# Minibinder design against a YqaJ viral recombinase domain-containing protein

Target sequence: MSGRRPEKSKASQPPGLSGTDAAVALGLSPFKSPVRLWMEMTGRREMLPAGGVPSSHQASGDYWAHVLETVLSAHYRLRAGCKLRPARQTTHPKHSWMLGGGAQSVCGSTDLQLLLCIAAGLPEAAHWSGEMPLYVRARALHELVVASARTLDVMVLVGGRDLQVHRVHSTAEAAEELLAQEHAFWQCVQSQRPPPVDLAIDPRLLLTLPIERLDRAYAALDPTH

Starting minibinder: MKDDIDEFFEELLDFAESLKTEEEVEEFLKAMKEFGFALSARQIKRLSRVVERFQKKQDKKEE

Predicted structure:
């Protein structure tokens, strides 16, 4: 392992880490390991185990995730009585490798800056049986850090029947640690060195983020405050 | 909350009614199964009309 570096593919370097990449990089994703993400980002995909059947399912899954998020966003806008900017790719002002744009900006509010819409299918529904999952907390905090924002709503469709809104508040300690650990992972990508197996964010920093479950009253947002 | 989810499903069905190809409809139906959408009987009837639209076109082509 040490001393051997697989030959890098000819593909261009990735631009950075998205919010979903952040959860993976921090070791919090149940879907992908940090080493697998590192191999993907360094052009070592041909060394990965066969990931299953190449299919329209993956293309259709990405398409349908986008459709569901678009409908969720429209629904939130109507119920909250707010104006949303379309999501667009952004970068952290000091760290060009830190990619935002997974959340939409809420216009005209000083109390709420971002909306993140998530469609959680049946396999993920159990993750929402209690508190917001760690990998979602990391994703939300990533978007807050990139945008230099304090407050983000997560609207999630859970298992196709439960619609939840959670208001997430950043803390300086959690934001600083997330940035530091993402940066360390990114340095592994840049240096072509595999990430250590024990990338360590203290999960308590994410578990103790202030998060409130909102009911129908989220429609009473006051955009002038 | 129940009003919220019912209203969301009506909006999702508005989108489904705009689908233009049988392939898109098939992928929508797969997504409904994967996400476990619990539609009402009225909402199921709306959906069935979308599916029937493409079945009628298919039957005509086979003639």
């Amino acid at each position: 392992m040490s001393g051997r570096r697989p030959e890098k593919s000819k593909a261009s370097q990735p631009p950075g880490l998205s919010g979903t990449d952040a959860a993976v990089a921090l070791g919090l994703s149940p879907f992908k390991s940090p080493v697998r993400l590192w191999m993907e980002m360094t052009g070592r995909r041909e060394m990965l185990p066969a990931g299953g059947v190449p299919s329209s399912h993956q293309a259709s899954g990405d398409y349908w995730a986008h459709v569901l998020e678009t409908v969720l966003s429209a629904h939130y806008r109507l119920r909250a009585g707010c104006k949303l900017r379309p999501a667009r790719q952004t970068t952290h002002p000091k760290h060009s490798w830190m990619l935002g744009g997974g959340a939409q900006s809420v216009c005209g509010s000083t109390d709420l800056q971002l909306l993140l819409c998530i469609a959680a299918g049946l396999p993920e529904a159990a993750h929402w049986s209690g508190e917001m999952p760690l990998y979602v907390r990391a994703r939300a905090l990533h978007e807050l850090v990139v945008a230099s924002a304090r407050t983000l709503d997560v609207m999630v469709l859970v298992g196709g029947r439960d619609l939840q809104v959670h208001r997430v508040h950043s803390t300086a300690e959690a934001a600083e640690e997330l940035l530091a650990q993402e940066h360390a992972f990114w340095q592994c990508v840049q240096s072509q060195r595999p990430p250590p197996v024990d990338l360590a964010i203290d999960p308590r920093l994410l578990l103790t983020l202030p998060i409130e479950r909102l009911d129908r009253a989220y429609a009473a947002l006051d955009p002038t405050h | 909350m129940k009003d919220d989810i019912d209203e969301f499903f009506e909006e999702l069905l508005d989108f489904a009614e705009s689908l233009k190809t049988e392939e898109e409809v098939e992928e929508f139906l797969k997504a409904m199964k994967e996400f476990g959408f619990a539609l009402s009987a009225r909402q199921i009837k709306r959906l069935s009309r979308v599916v029937e639209r493409f079945q009628k076109k298919q039957d005509k082509k086979e003639e």

All structures and binding outcomes here were predicted by computation, and none was checked experimentally.

## 1. Ala31Met+Phe35Met

For Ala31Met+Phe35Met, predicted binding improved relative to the starting design. Both positions lay in the binder's second helix. Ala31 had touched only target Trp64, whereas Met31 also reached Leu68. Met35 preserved the phenylalanine's packing against target Leu68, Ala119, Ala120 and Gly121, and its backbone hydrogen bond with Gly160. Binder Glu27 also gained a hydrogen bond to target Trp64.

Flexible, nonpolar methionines plausibly filled this hydrophobic patch better, although neither mutation was tested alone. This variant became the baseline.

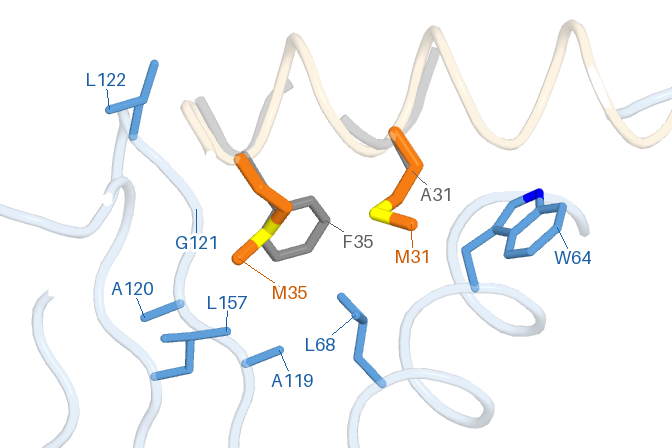
Ala31Met and Phe35Met near target Trp64, Leu68 and Ala119 to Leu122, with old side chains in gray, new ones in orange and target residues in blue. Dashes in these pictures mark polar contacts in a single prediction; the discussion ignores those that don't recur across predictions.

## 2. Ile5Tyr+Glu7Lys+Ser18Thr

Ile5Tyr+Glu7Lys+Ser18Thr was modeled next, and it appeared to leave binding unaffected. In the binder's first helix, Ile5 had rested against target Arg161 and Leu163. Tyr5 kept Arg161, traded Leu163 for Leu157 and Gly160, and hydrogen-bonded to the Gly160 backbone. Binder Gly36 gained a backbone hydrogen bond to target Arg161.

Position 7 only grazed target His75 with either charge, and position 18 made no lasting contact. The new hydrogen bonds brought no net predicted gain, and the baseline was retained.

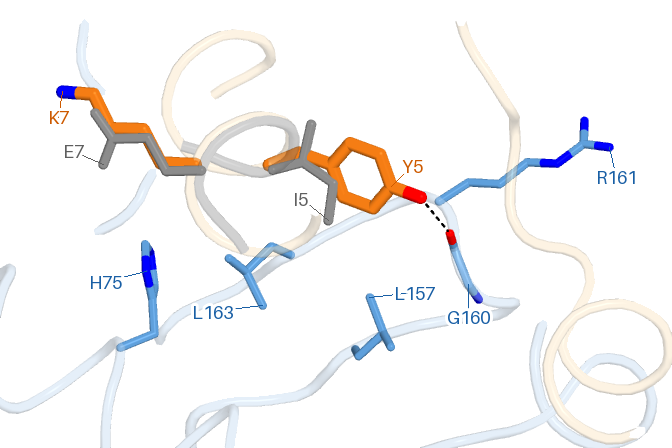
Ile5Tyr and Glu7Lys with target His75, Leu157, Gly160, Arg161 and Leu163.

## 3. Ile5Tyr+Phe37Ile

Against the baseline, Ile5Tyr+Phe37Ile was predicted to bind far more weakly. The variant could not be placed reliably on the target. Phe37, in the loop after the binder's second helix, had packed against target Leu68 and Leu157, while Ile5 had met Arg161 and Leu163. Changing both may have unsettled that area in this background, but no contacts were available to confirm it. The pair was dropped.

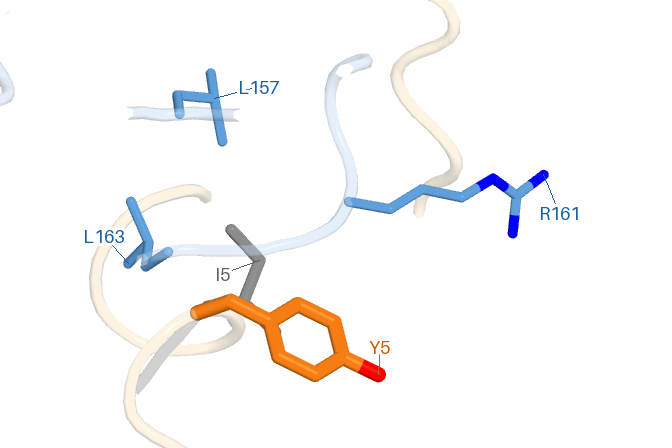
Ile5Tyr beside target Leu157, Arg161 and Leu163.

## 4. Glu24Phe+Phe28Asn

With Glu24Phe+Phe28Asn, computed binding came out much weaker than for the baseline. No dependable bound arrangement emerged. In the binder's second helix, Glu24 had only brushed target Trp64, while Phe28 had packed against it. A small, polar asparagine would cover a tryptophan ring poorly, making Phe28Asn the likelier cause, though it was not isolated. Neither mutation was kept.

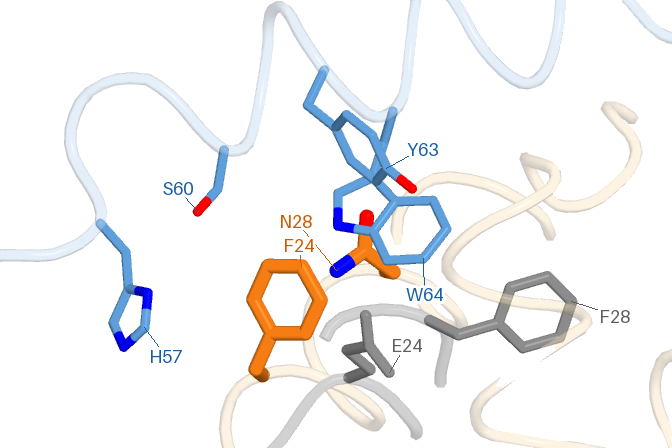
Glu24Phe and Phe28Asn, overlaid on the baseline pose, near target His57, Ser60, Tyr63 and Trp64.

## 5. Asp4Gly+Glu11Met

Our calculations indicated that Asp4Gly+Glu11Met was neutral toward complex formation. Asp4, just ahead of the binder's first helix, had formed a salt bridge with target Arg79, hydrogen-bonded to His75 and Tyr218, and touched Leu163. Gly4 offered only a backbone hydrogen bond to His75. Met11 replaced the glutamate's hydrogen bond to target His75 with packing on Ala74 and His75.

Either those polar contacts contributed little, as is common near solvent, or the methionine compensated for them. The baseline stayed.

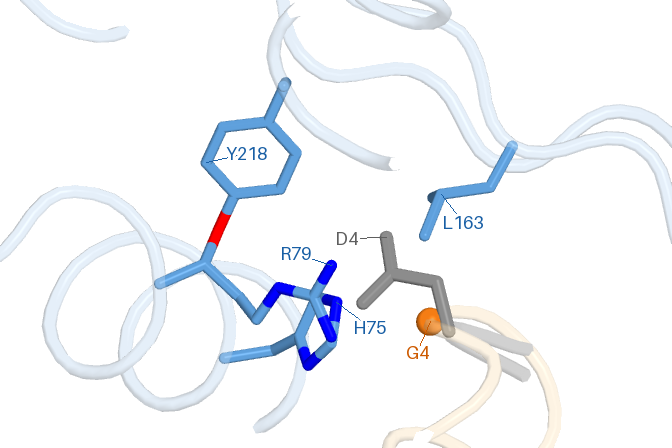
Asp4Gly with target His75, Arg79, Leu163 and Tyr218.

## 6. Phe8Gln+Phe9His+Ala38Trp

Phe8Gln+Phe9His+Ala38Trp appeared highly detrimental to predicted binding. The model found no convincing complex. Phe8, in the binder's first helix, had sat against target Val71, Leu72, His75 and Leu157, a largely hydrophobic site ill suited to glutamine. Binder Phe9 had scarcely reached target Gly160, and the loop residue Ala38 had lain against Arg161, where tryptophan might not fit. Any of these changes could have contributed, and all were discarded.

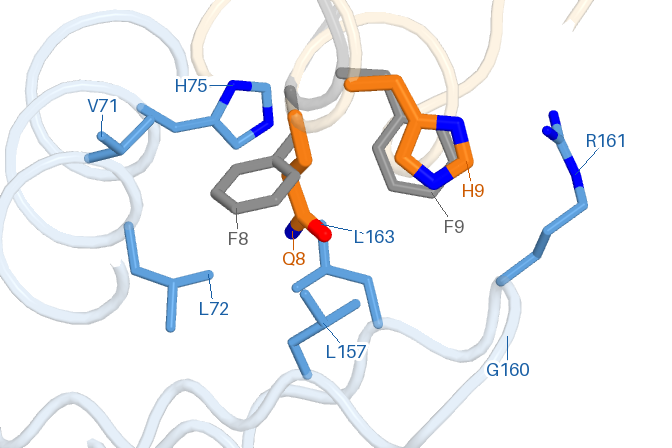
Phe8Gln and Phe9His, overlaid on the baseline pose, near target Val71, Leu72, His75, Leu157 and Gly160.

## 7. Asp6Tyr+Glu7His+Met31Trp

For Asp6Tyr+Glu7His+Met31Trp, predicted binding deteriorated sharply. The binder's position on the target became uncertain. Its Asp6 and Glu7 had made little or no contact, whereas Met31 had packed on target Trp64 and Leu68. Since alanine and methionine both fitted at position 31, a rigid, bulky tryptophan may have overfilled the space. The baseline was unchanged.

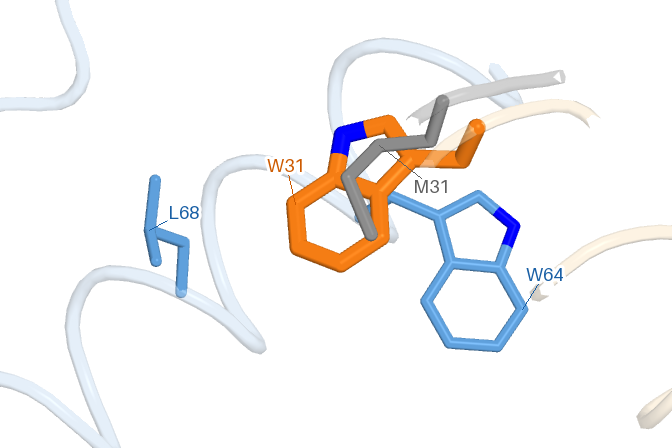
Met31Trp beside target Trp64 and Leu68.

## 8. Glu11Gln+Phe15Ile+Phe28Leu

In the model, Glu11Gln+Phe15Ile+Phe28Leu appeared to impair binding severely. Binder Gln11 lost the hydrogen bond to target His75 and only skimmed Val71, His75 and Leu78. Further along the first helix, Ile15 kept target Val67 but no longer reached Trp64, while Leu28 still touched Trp64. Binder Phe8 also lost its packing on target His75, and binder Glu27 its hydrogen bond to Trp64.

Shrinking both aromatic residues around the target tryptophan probably loosened the fit. The variant was set aside.

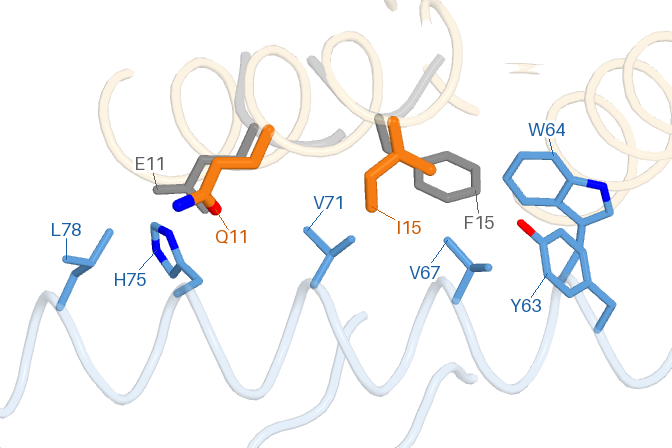
Glu11Gln and Phe15Ile with target Trp64, Val67, Val71, His75 and Leu78.

## 9. Asp3Leu+Ile5Tyr+Glu7Gly

Compared with the baseline, Asp3Leu+Ile5Tyr+Glu7Gly was predicted to bind more strongly. Asp3, in the binder's N-terminal loop, had made no stable contact. Leu3 packed against target Met155, Leu163, Gln164, Val165 and Asp215, and its backbone hydrogen-bonded to Asp215. Tyr5 kept target Arg161 and Leu163, hydrogen-bonded to the Gly160 backbone, and extended to Ala217, Tyr218 and Ala219. Gly7 remained marginal.

Binder Met1 now lay against target Tyr76, Arg79 and Ala80, while binder Asp4 lost its salt bridge with Arg79 and contacts with His75. Tyr5 had brought no gain in earlier combinations, so leucine may have anchored the N-terminus on the target's strands and helped position the tyrosine. All three mutations entered the baseline.

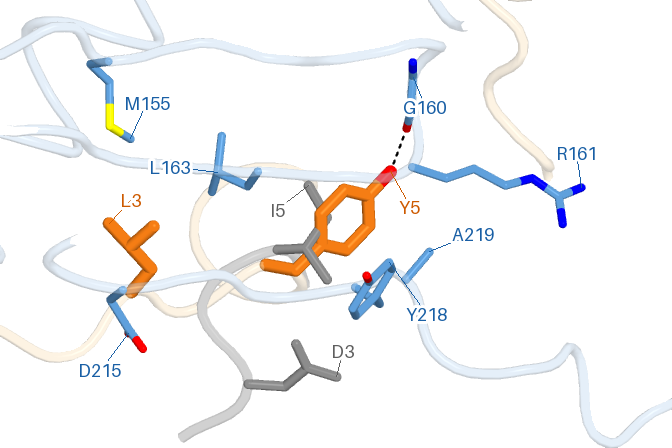
Asp3Leu and Ile5Tyr with target Met155, Gly160, Arg161, Leu163, Asp215, Tyr218 and Ala219.

## 10. Leu3Val+Glu11Lys

With Leu3Val+Glu11Lys, modeled binding came out far weaker than for the new baseline. The shorter Val3 reached only target Leu163 and Asp215 and lost the backbone hydrogen bond, while binder Tyr5 slipped off target Ala217 and Ala219. Lys11 touched target Ala74 instead of His75. A shallower N-terminal anchor could explain the decline, although the charge reversal may have contributed. Neither mutation was adopted.

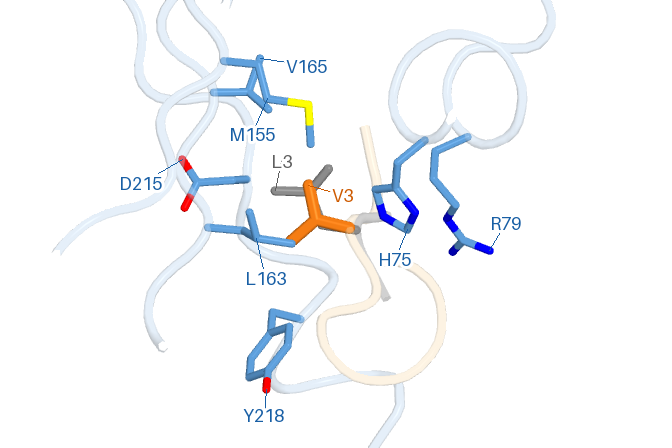
Leu3Val near target Met155, Leu163, Val165 and Asp215.

## 11. Phe8His+Glu11His

Our calculations indicated that Phe8His+Glu11His strongly disfavored complex formation. No trustworthy pose was obtained. Binder Phe8 had been nestled among target Val71, Leu72, His75, Leu157 and Leu163, with binder Glu11 hydrogen-bonded to His75. Histidine is aromatic but smaller and more polar than phenylalanine. Together with variant 6, this suggested that position 8 needed a hydrophobic side chain. The baseline was retained.

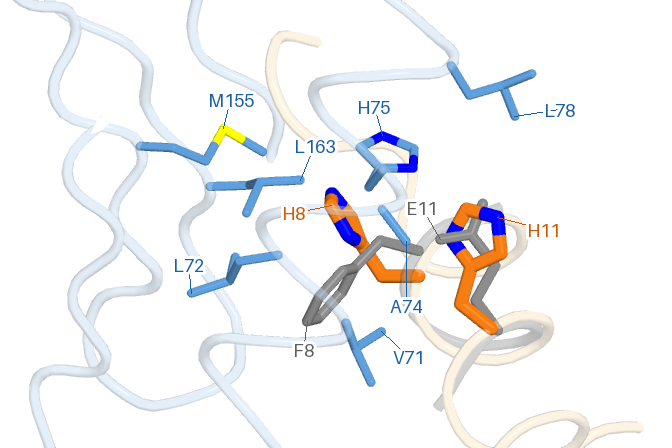
Phe8His and Glu11His, overlaid on the baseline pose, near target Val71, Leu72, His75, Leu78 and Leu163.

## 12. Leu3Thr+Glu34Asp+Lys61Arg

Leu3Thr+Glu34Asp+Lys61Arg appeared very detrimental to computed binding. Thr3 touched only target Leu163, and binder Tyr5 lost target Ala217, Tyr218 and Ala219. Binder Met1 gained a backbone hydrogen bond with target Leu214, evidently without making up the loss.

The other mutations were conservative and peripheral: position 34 still just brushed target Leu122, and position 61 remained out of contact. The short, polar threonine was therefore the probable cause. The variant was dropped.

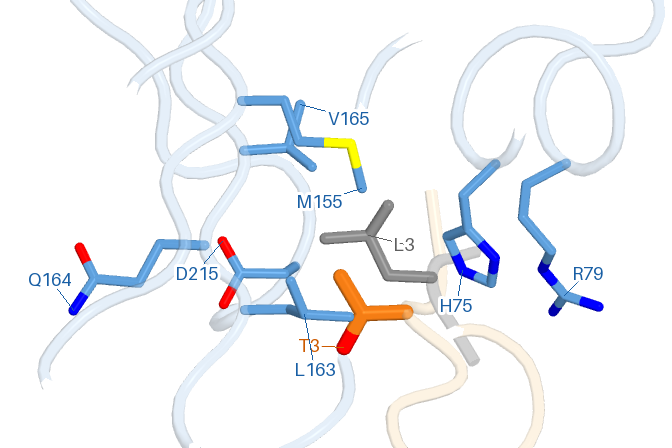
Leu3Thr near target Met155, Leu163, Gln164, Val165 and Asp215.

## 13. Leu3Trp+Phe15Ile+Glu27Ala

For Leu3Trp+Phe15Ile+Glu27Ala, predicted binding deteriorated greatly. The complex could not be modeled with confidence. Tryptophan may have been too large for the site that held binder Leu3. Binder Phe15 and Glu27 had both packed on target Trp64, so shortening them could also have weakened that end of the interface. The effects could not be separated, and the baseline stayed.

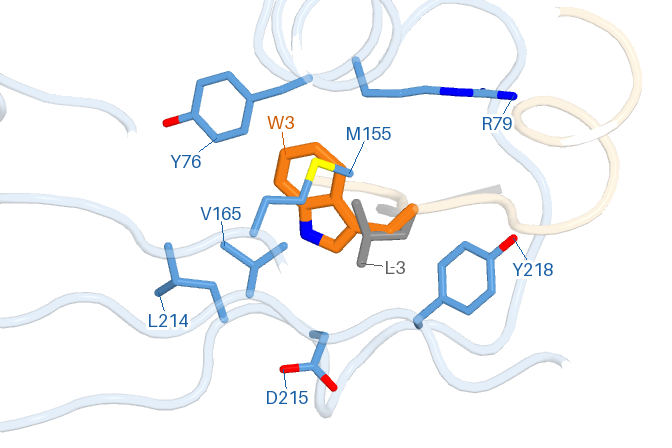
Leu3Trp near target Tyr76, Arg79, Met155, Val165, Asp215 and Tyr218.

## 14. Phe37Ile+Ile44Gln

Phe37Ile+Ile44Gln, when modeled, appeared to enhance binding. Binder Phe37 had packed on target Leu68, Leu157 and Gly160, whereas Ile37 touched only Gly160. Binder Tyr5 lost its packing and hydrogen bond with Gly160. Position 44, in the binder's third helix, had no persistent target contact before or after.

The contacts did not explain the gain. Ile37 and Tyr5 had fared poorly together in variant 3, so their effect seemed to depend on the surrounding sequence. Both new mutations joined the baseline.

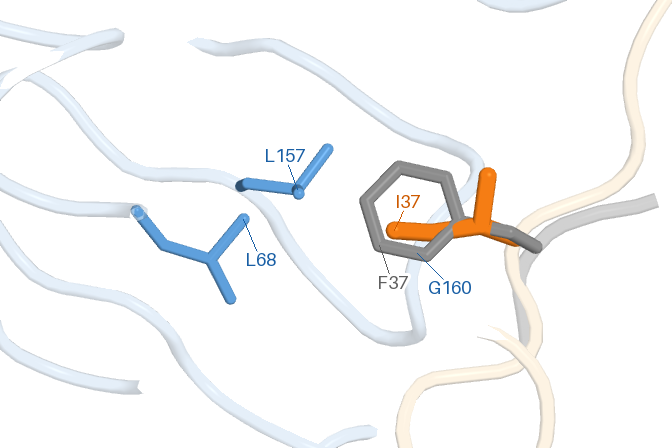
Phe37Ile with target Leu68, Leu157 and Gly160.

## 15. Gly7Lys+Glu63Gln

Against the baseline, Gly7Lys+Glu63Gln was predicted to bind more weakly. Lys7 packed on target His75, which glycine had hardly reached, but binder Met1 lost target Val165 and binder Asp4 lost Arg79. Gln63, at the binder's C-terminus, made no steady contact. Lysine had been tolerated at position 7 in variant 2, so it may have disturbed only the later N-terminal arrangement. Neither mutation was kept.

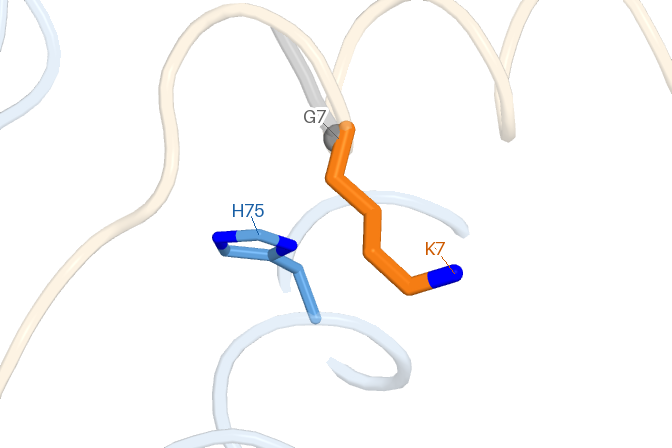
Gly7Lys beside target His75.

## Final design

Variant 14 was the best overall, carrying Asp3Leu+Ile5Tyr+Glu7Gly+Ala31Met+Phe35Met+Phe37Ile+Ile44Gln. Its interface was modeled confidently, and its predicted binding was far better than that of the starting design.

Final sequence: MKLDYDGFFEELLDFAESLKTEEEVEEFLKMMKEMGIALSARQQKRLSRVVERFQKKQDKKEE

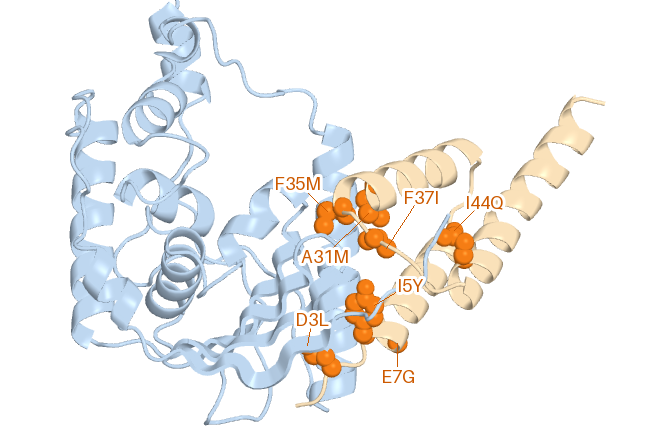
The final complex, with the target in pale blue, the binder in pale orange and side chains that differ from the start as orange spheres.

## What the predictions favored

The predictions favored hydrophobic side chains of the right size in three areas. Against the target's strands, they preferred binder Leu3 on Met155, Leu163 and Val165, with Tyr5 reaching Ala217 to Ala219. In the center, they favored Phe8 against target Val71, Leu72, His75 and Leu157. Around target Trp64 and Leu68, they favored binder Phe15 and Phe28 alongside the flexible Met31 and Met35.

Polar contacts seemed more negotiable. The binder's Asp4 salt bridge was dispensable, and although Glu11 remained, methionine was tolerated there in one combination.

The predictions argued against valine, threonine or tryptophan at binder position 3, polar residues at 8, smaller residues at 15 and 28, and tryptophan at 31. Every variant combined mutations, so these preferences were inferred, and positions 5, 7 and 37 appeared particularly dependent on context.